# Side-chain changes in a minibinder against a bacterial gamma-glutamylcyclotransferase

The starting design was a 63-residue minibinder that laid two helices and their connecting loop across the strands of a bacterial gamma-glutamylcyclotransferase, reaching a neighbouring helix of the enzyme.

Target sequence: MEDNLAEQVTIFFYGLFMDPEALEAKGLRPSRSRQAYVERFALILGARATLRPGGEGRVYGTIMRLTHAEVDQLYSEPSVAAYRPEPVLARLTDGTAELALCFNLPVAPQGPIGNPEYAAALQAVARKIGLPDEYIAEISR

Starting binder: NAKYEGMGKKQRKKEMARDEHIAMIKELFIAMKYVSNKKLDKGVKLKSLRSAIKMLISIAKKL

Predicted starting complex, target first:
């Protein structure tokens, strides 16, 4: 039996957690943070963000390494407790691929599309970490 | 370190691609170990495992 709690896993973040400083403010120590994207996914904004497969779109974000214990801590909070892990192939800006976990809602958000407060917050983070301007503009929808 | 030193360009490219595929398989195993250890509904685990199998098939096609 290995020490699973100290083992690190790569996570692809596409919501407000894609800012490593936000994770540090929660007492986590993410490492090897790098801009990344996933292909053939749509970003769905409701009360919370999620990914859904489909189309030709890209969703940008950040890959980071966290320990298993840190991932458990992050997703134990009630506001994100409904998220579930799925593997994804994340691509770096040079096109190379890395395997990551991402956390998605199993049921797509129902209700109004275009949560403007969330979208504005996400755009601010995306600008801060340097995501492409064309992608940032799409978030405002 | 210098695993690829002394190799020709063609051999180096082949070995780097193989090493990258092996690294992706290792990271997939780590990810699925994390998922398996969580208290999750069986359907959620199965969905994640299906995604992992698709990724393994894709990696295997490149080897």
């Amino acid at each position: 039996m290995e020490d699973n709690l100290a083992e690190q896993v790569t996570i692809f973040f596409y919501g407000l957690f894609m800012d490593p400083e936000a994770l540090e403010a929660k007492g986590l120590r993410p490492s090897r943070s790098r801009q990344a994207y996933v292909e053939r996914f749509a970003l769905i904004l409701g009360a919370r963000a999620t990914l859904r497969p489909g189309g030709e779109g890209r969703v940008y974000g950040t890959i980071m390494r966290l320990t298993h214990a840190e991932v458990d801590q992050l997703y134990s909070e009630p506001s994100v407790a409904a998220y579930r892990p799925e593997p994804v192939l994340a691509r770096l800006t040079d096109g190379t691929a890395e395997l990551a976990l991402c956390f998605n809602l199993p049921v797509a958000p129902q209700g109004p599309i275009g949560n403007p407060e969330y979208a504005a917050a996400l755009q601010a983070v995306a600008r801060k970490i340097g995501l492409p301007d064309e992608y940032i503009a799409e978030i405002s929808r | 370190n210098a695993k690829y030193e002394g190799m020709g360009k063609k051999q180096r490219k082949k070995e780097m691609a193989r090493d990258e595929h092996i690294a992706m398989i290792k990271e997939l195993f780590i990810a699925m170990k994390y998922v398996s250890n969580k208290k999750l509904d069986k359907g959620v685990k199965l969905k994640s495992l299906r995604s992992a199998i698709k990724m393994l098939i894709s990696i295997a096609k490149k080897l």

All structures and shifts in binding described here came from computation, not experiment.

On the binder's first helix, L28, I30 and A31 rested on target L99, V9 and L101, respectively. Binder E27 and K33 paired with target R65 and E7, and Y34 lay against the target helix. From the binder's loop, K38 reached target D72 and L40 covered R84 and P85, while the second helix followed the target strand from R84 to L89. Each variant was built on the best design up to that point, called the parent, and all changes were in the binder.

1. A31W+Y34N replaced an alanine resting on target L101 and a tyrosine touching target H68, V71, D72, L101 and F103. Following these changes, the binder was predicted to bind more weakly. It could not be placed reliably on the target. Crowding by tryptophan and loss of the tyrosine ring were both plausible causes.

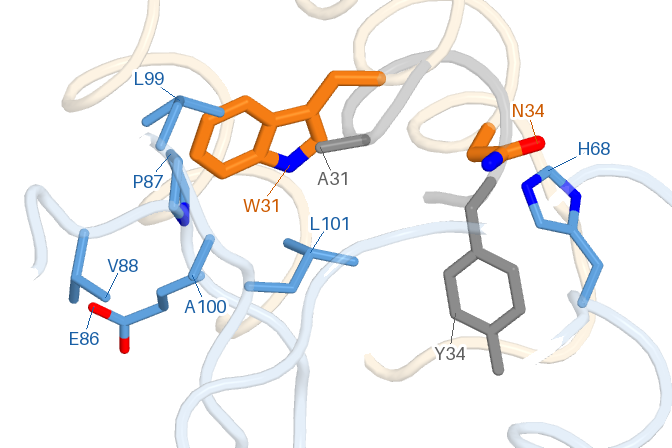
A31W+Y34N laid onto the parent's pose near target H68, P87, L99 and L101, with old side chains gray, new ones orange and target residues blue. Each close-up shows one of several predicted models, with close polar atoms joined by dashes; the discussion ignores those that don't recur across predictions.

2. V44D altered a second-helix valine that leaned on target R84. The change was worth a look, because it improved predicted binding. The aspartate stayed against R84 and added a salt bridge, probably suiting the positive arginine better than a purely hydrophobic group had. This variant became the parent.

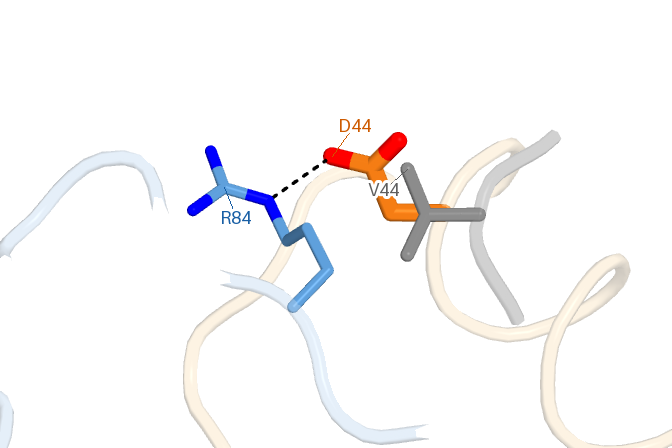
V44D beside target R84.

3. M55E put an acid where a second-helix methionine covered target P87, V88 and L99. Bearing this substitution, the binder was expected to bind less strongly. Glutamate touched target V88, L89 and L99 but left P87. The likely cost was stripping water from a charge on a hydrophobic patch that offered it no partner.

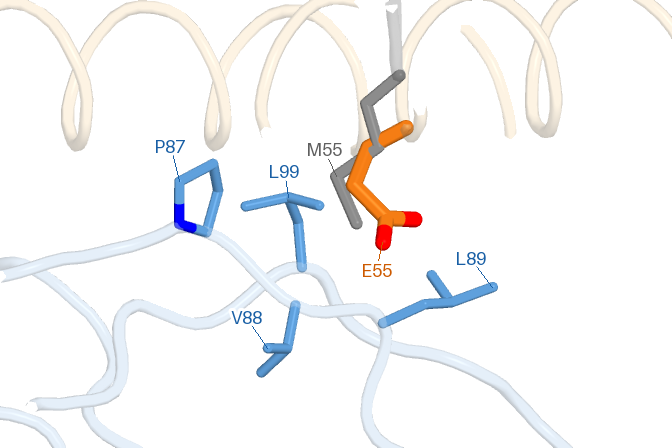
M55E with target P87, V88, L89 and L99.

4. S51Q lengthened a second-helix serine lying against target P87. It seemed to leave computed affinity intact, and the parent was kept. Glutamine met the same proline, its extra reach apparently finding nothing useful.

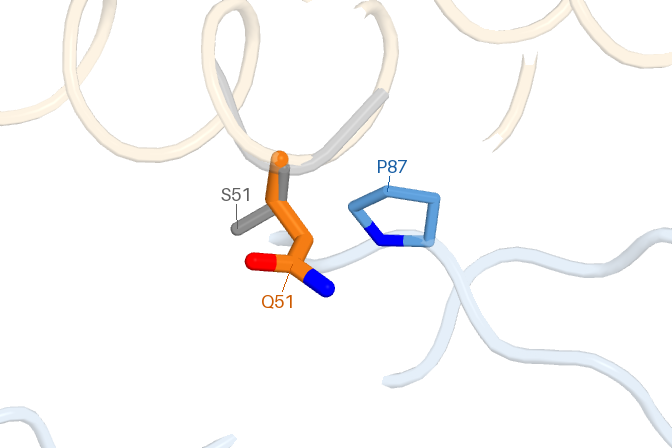
S51Q next to target P87.

5. K33G removed a first-helix lysine that touched target N4 and formed a salt bridge with E7. Following the change, modelled binding was about as strong as before. Glycine made no lasting contact, suggesting that this ion pair contributed little, as is common when water competes for the charges. The parent kept its lysine.

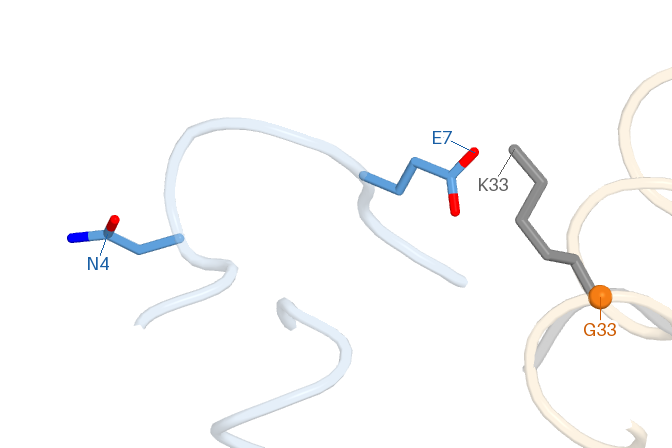
K33G with target N4 and E7.

6. Y34N, now alone, replaced the ring that sat among target H68, V71 and L101 and hydrogen-bonded to D72. It merited attention because it severely impaired predicted binding. No dependable binding arrangement emerged. Asparagine was probably too short and polar to cover this surface while reaching D72, and here the loss could be assigned to position 34 itself.

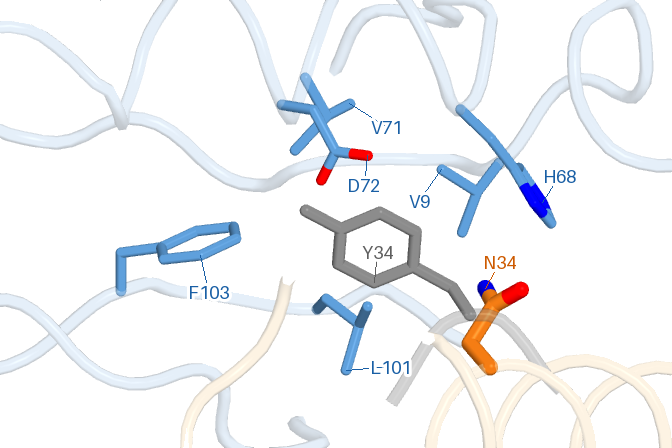
Y34N laid onto the parent's pose among target V9, H68, V71, D72, L101 and F103.

7. M24Q exchanged a first-helix methionine touching target A97 for an amide of similar length. With this substitution, the binder was predicted to bind far more strongly. Glutamine lay against target L89 and hydrogen-bonded to the A97 backbone, while binder E20 and E27 gained packing on target T96 and L99, respectively. Satisfying a backbone group without adding bulk probably helped seat this part of the helix. The variant became the parent, with D44 retained.

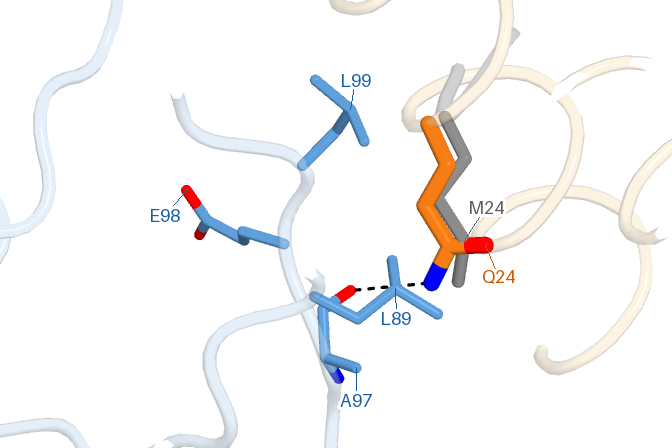
M24Q with target L89, A97, E98 and L99.

8. E20I+Y34T changed two first-helix residues. The glutamate had touched target T96 and hydrogen-bonded to the A97 backbone, and the tyrosine had spanned target H68, V71, D72 and L101. The pair seemed to diminish computed affinity greatly. The binder's placement became uncertain. Losing the tyrosine could have been enough, judging from Y34N, so the effect of E20I remained unknown.

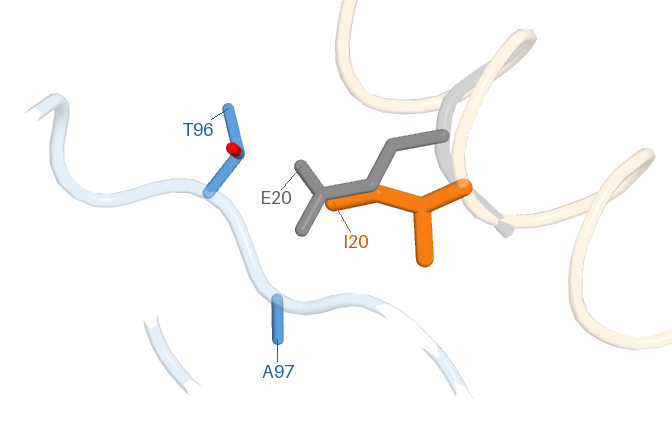
E20I laid onto the parent's pose beside target T96 and A97.

9. L28F+Y34V enlarged the first-helix leucine on target L99 and put valine in place of the tyrosine bonded to target D72. Following these changes, the binder was expected to bind much more weakly. There was no trustworthy complex to inspect. Valine probably lacked the tyrosine's reach as well as its hydroxyl, although phenylalanine may have done harm too.

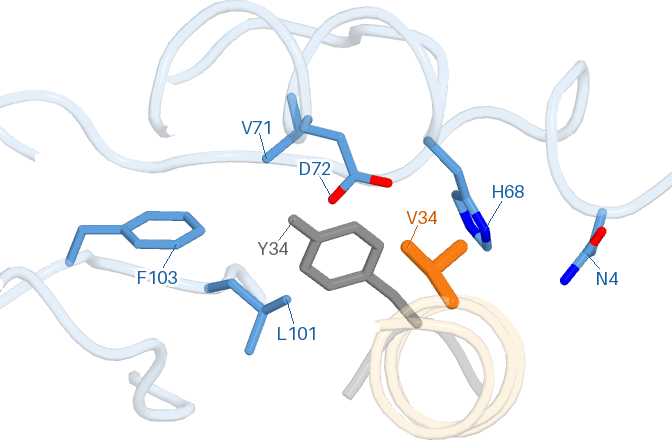
Y34V laid onto the parent's pose near target H68, V71, D72, L101 and F103.

10. Y34M+D44E replaced the same tyrosine against the target helix and lengthened the aspartate paired with target R84. The combination was worth examining, as it sharply reduced modelled binding. Glutamate preserved the salt bridge. Methionine touched target V9, H68 and V71 but lost L101 and the hydrogen bond to D72. That made position 34 the likelier culprit, though neither change was tested alone.

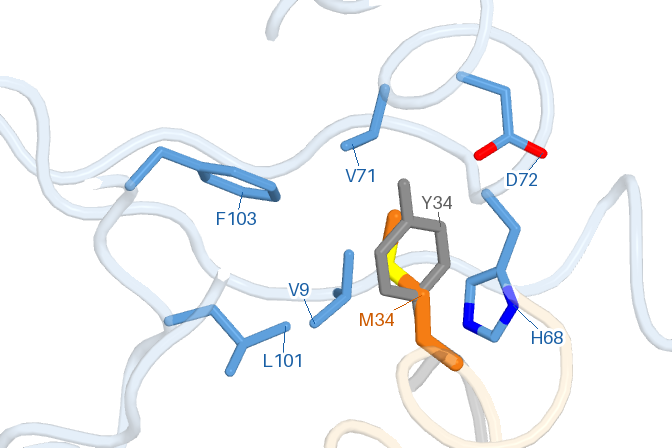
Y34M among target V9, H68, V71, D72, L101 and F103.

11. E20L+Q24K replaced the first-helix residues that hydrogen-bonded to the target's A97 backbone and touched T96 and L89. Bearing both substitutions, the binder was predicted to bind far less strongly. Leucine found no stable contact, and lysine only grazed target L89, A97 and L99. Losing the backbone bonds was the likely cause, but the share of each change was unclear.

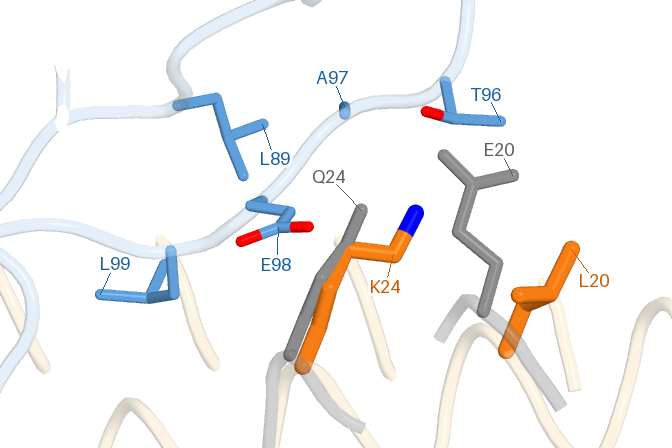
E20L+Q24K with target L89, T96, A97, E98 and L99.

12. A31E introduced an acid at the first-helix alanine facing target L101. Predicted affinity seemed essentially unaffected, and the parent stayed. Glutamate lay along target L99, A100 and L101 and hydrogen-bonded to the backbone of A100 and L101. Those gains may have been offset by the cost of burying a charge and by lost packing, as binder Q24 left target L89 and binder V35 left L101.

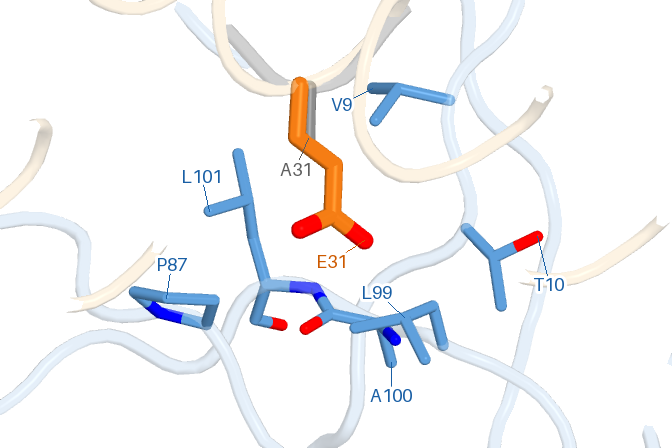
A31E near target V9, L99, A100 and L101.

13. L40V shortened the loop leucine over target R84 and P85. Following this change, computed binding was about the same, so leucine was retained. Valine touched only R84, binder K38 lost its salt bridge to target D72, and binder Y34 picked up target F103. Either the lost contacts mattered little or the new one compensated.

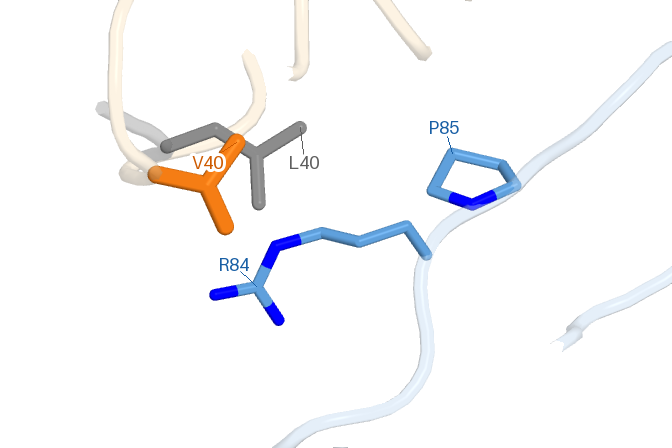
L40V beside target R84 and P85.

14. L28A+A52H trimmed the first-helix leucine on target L99 and enlarged a second-helix alanine that scarcely reached target P87. The pair deserved a look, because it strengthened predicted binding. Alanine still met L99, and histidine lay on target E86 and P87. Binder E27 and Y34 also gained packing on target T10 and F103, respectively. Shifting bulk between the helices may have improved the fit, but neither change could take the credit alone. Both entered the parent.

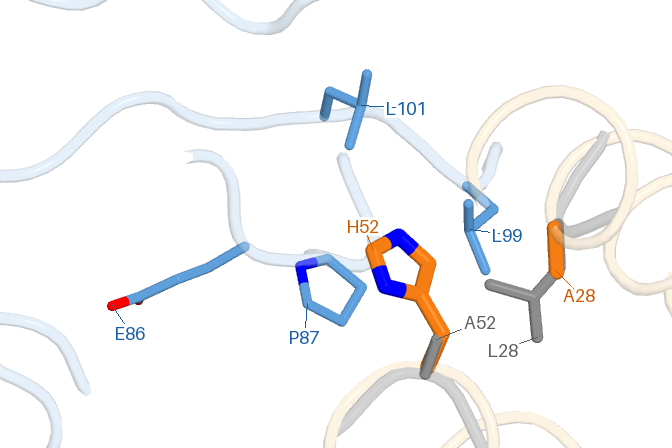
L28A+A52H with target E86, P87, L99 and L101.

15. S48D+I59A altered two second-helix residues, a serine hydrogen-bonded to the target's P85 backbone and an isoleucine just brushing target L99. Carrying these substitutions, the binder was expected to bind much less strongly. Its position on the target was unresolved. A charged aspartate cannot donate a hydrogen bond to a carbonyl and may have been repelled by target E86, while losing isoleucine may have loosened the binder's own fold.

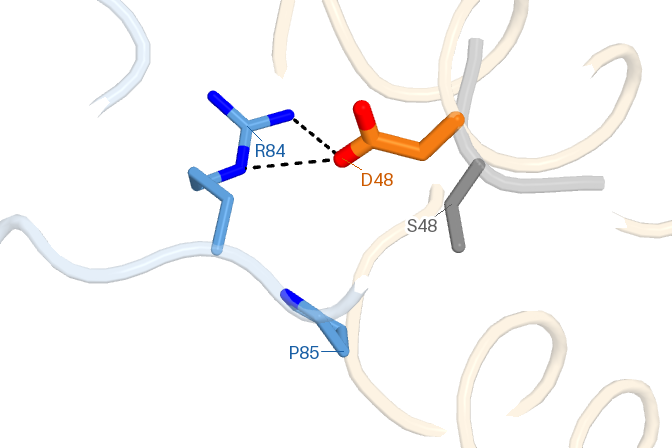
S48D near target R84 and P85.

16. S48L gave a hydrocarbon side chain to that same serine position at the target's P85 backbone. It seemed to leave modelled affinity where it was, and serine was kept. Leucine rested on target R84 and P85, and binder H52 took up a hydrogen bond to the P85 backbone. These gains perhaps balanced the loss of the serine's bond and of other contacts, including the salt bridge from binder K38 to target D72.

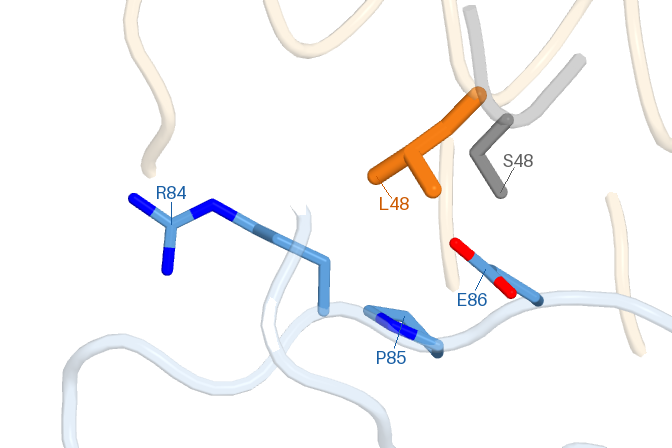
S48L with target R84, P85 and E86.

17. E27Y+L40F introduced two aromatic rings. The first-helix glutamate had paired with target R65, hydrogen-bonded to T10 and touched L99, and the loop leucine had covered target R84 and P85. Following these changes, predicted binding was far weaker. No convincing complex was obtained. Losing the glutamate's polar network was a reasonable explanation, though crowding at the loop could not be excluded.

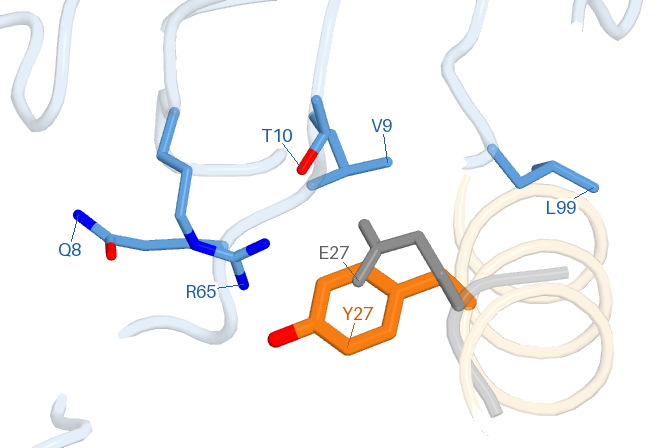
E27Y laid onto the parent's pose near target Q8, V9, T10, R65 and L99.

18. Q24W replaced the glutamine that touched target L89 and bonded to the A97 backbone. It was worth a look, because it impaired computed binding. Tryptophan kept both interactions and also reached target E98 and L99. Elsewhere, however, binder Y34, K38 and M55 lost their packing on target F103, P85 and L89, respectively. The large ring probably gained local contact at the expense of the overall fit.

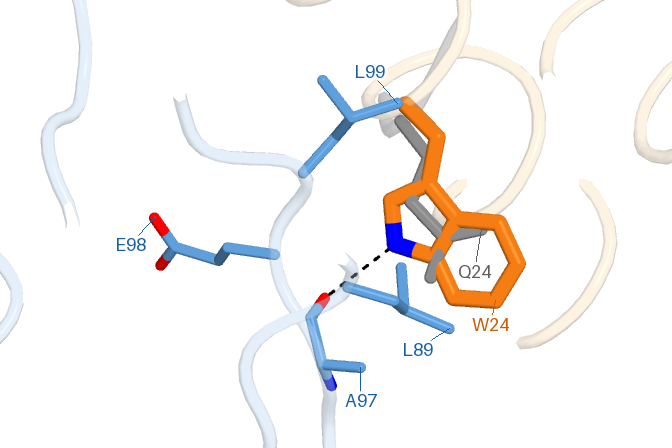
Q24W with target L89, A97, E98 and L99.

The best design overall was variant 14, which carried M24Q+L28A+V44D+A52H. It had a confidently modelled interface and was predicted to bind far better than the starting design.

Final binder: NAKYEGMGKKQRKKEMARDEHIAQIKEAFIAMKYVSNKKLDKGDKLKSLRSHIKMLISIAKKL

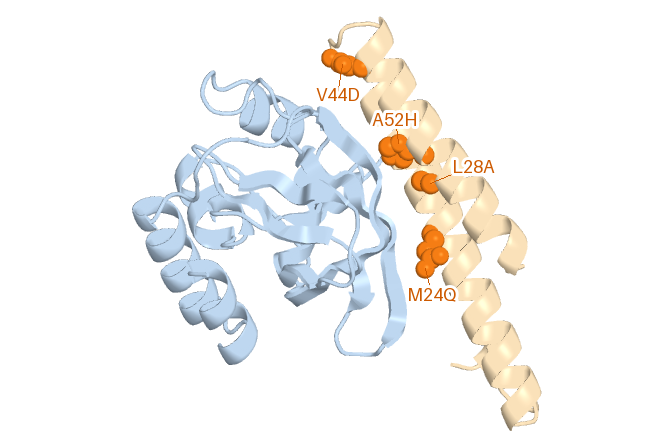
The whole final complex, with the target pale blue, the binder pale orange and side chains that differ from the start shown as orange spheres.

On the binder's first helix, the predictions favored tyrosine at 34, covering target H68, V71 and L101 while hydrogen-bonding to D72. Every variant without it fared worse. They favored glutamine at 24, a slim, neutral partner for the target's A97 backbone, over methionine or tryptophan. Glutamates at 20 and 27, facing target A97 and R65, looked worth keeping, although they were only ever changed alongside other residues.

On the second helix, the predictions favored aspartate at 44 opposite target R84 and a hydrophobic side chain such as methionine at 55 over target P87, V88 and L99. Histidine at 52 was favored in combination with alanine at 28. Binder positions 31, 33, 40, 48 and 51 each tolerated a single change without predicted gain. The things to avoid were loss of the tyrosine at 34, great bulk at 24, an acid at 55 and, less certainly, an acid at 48.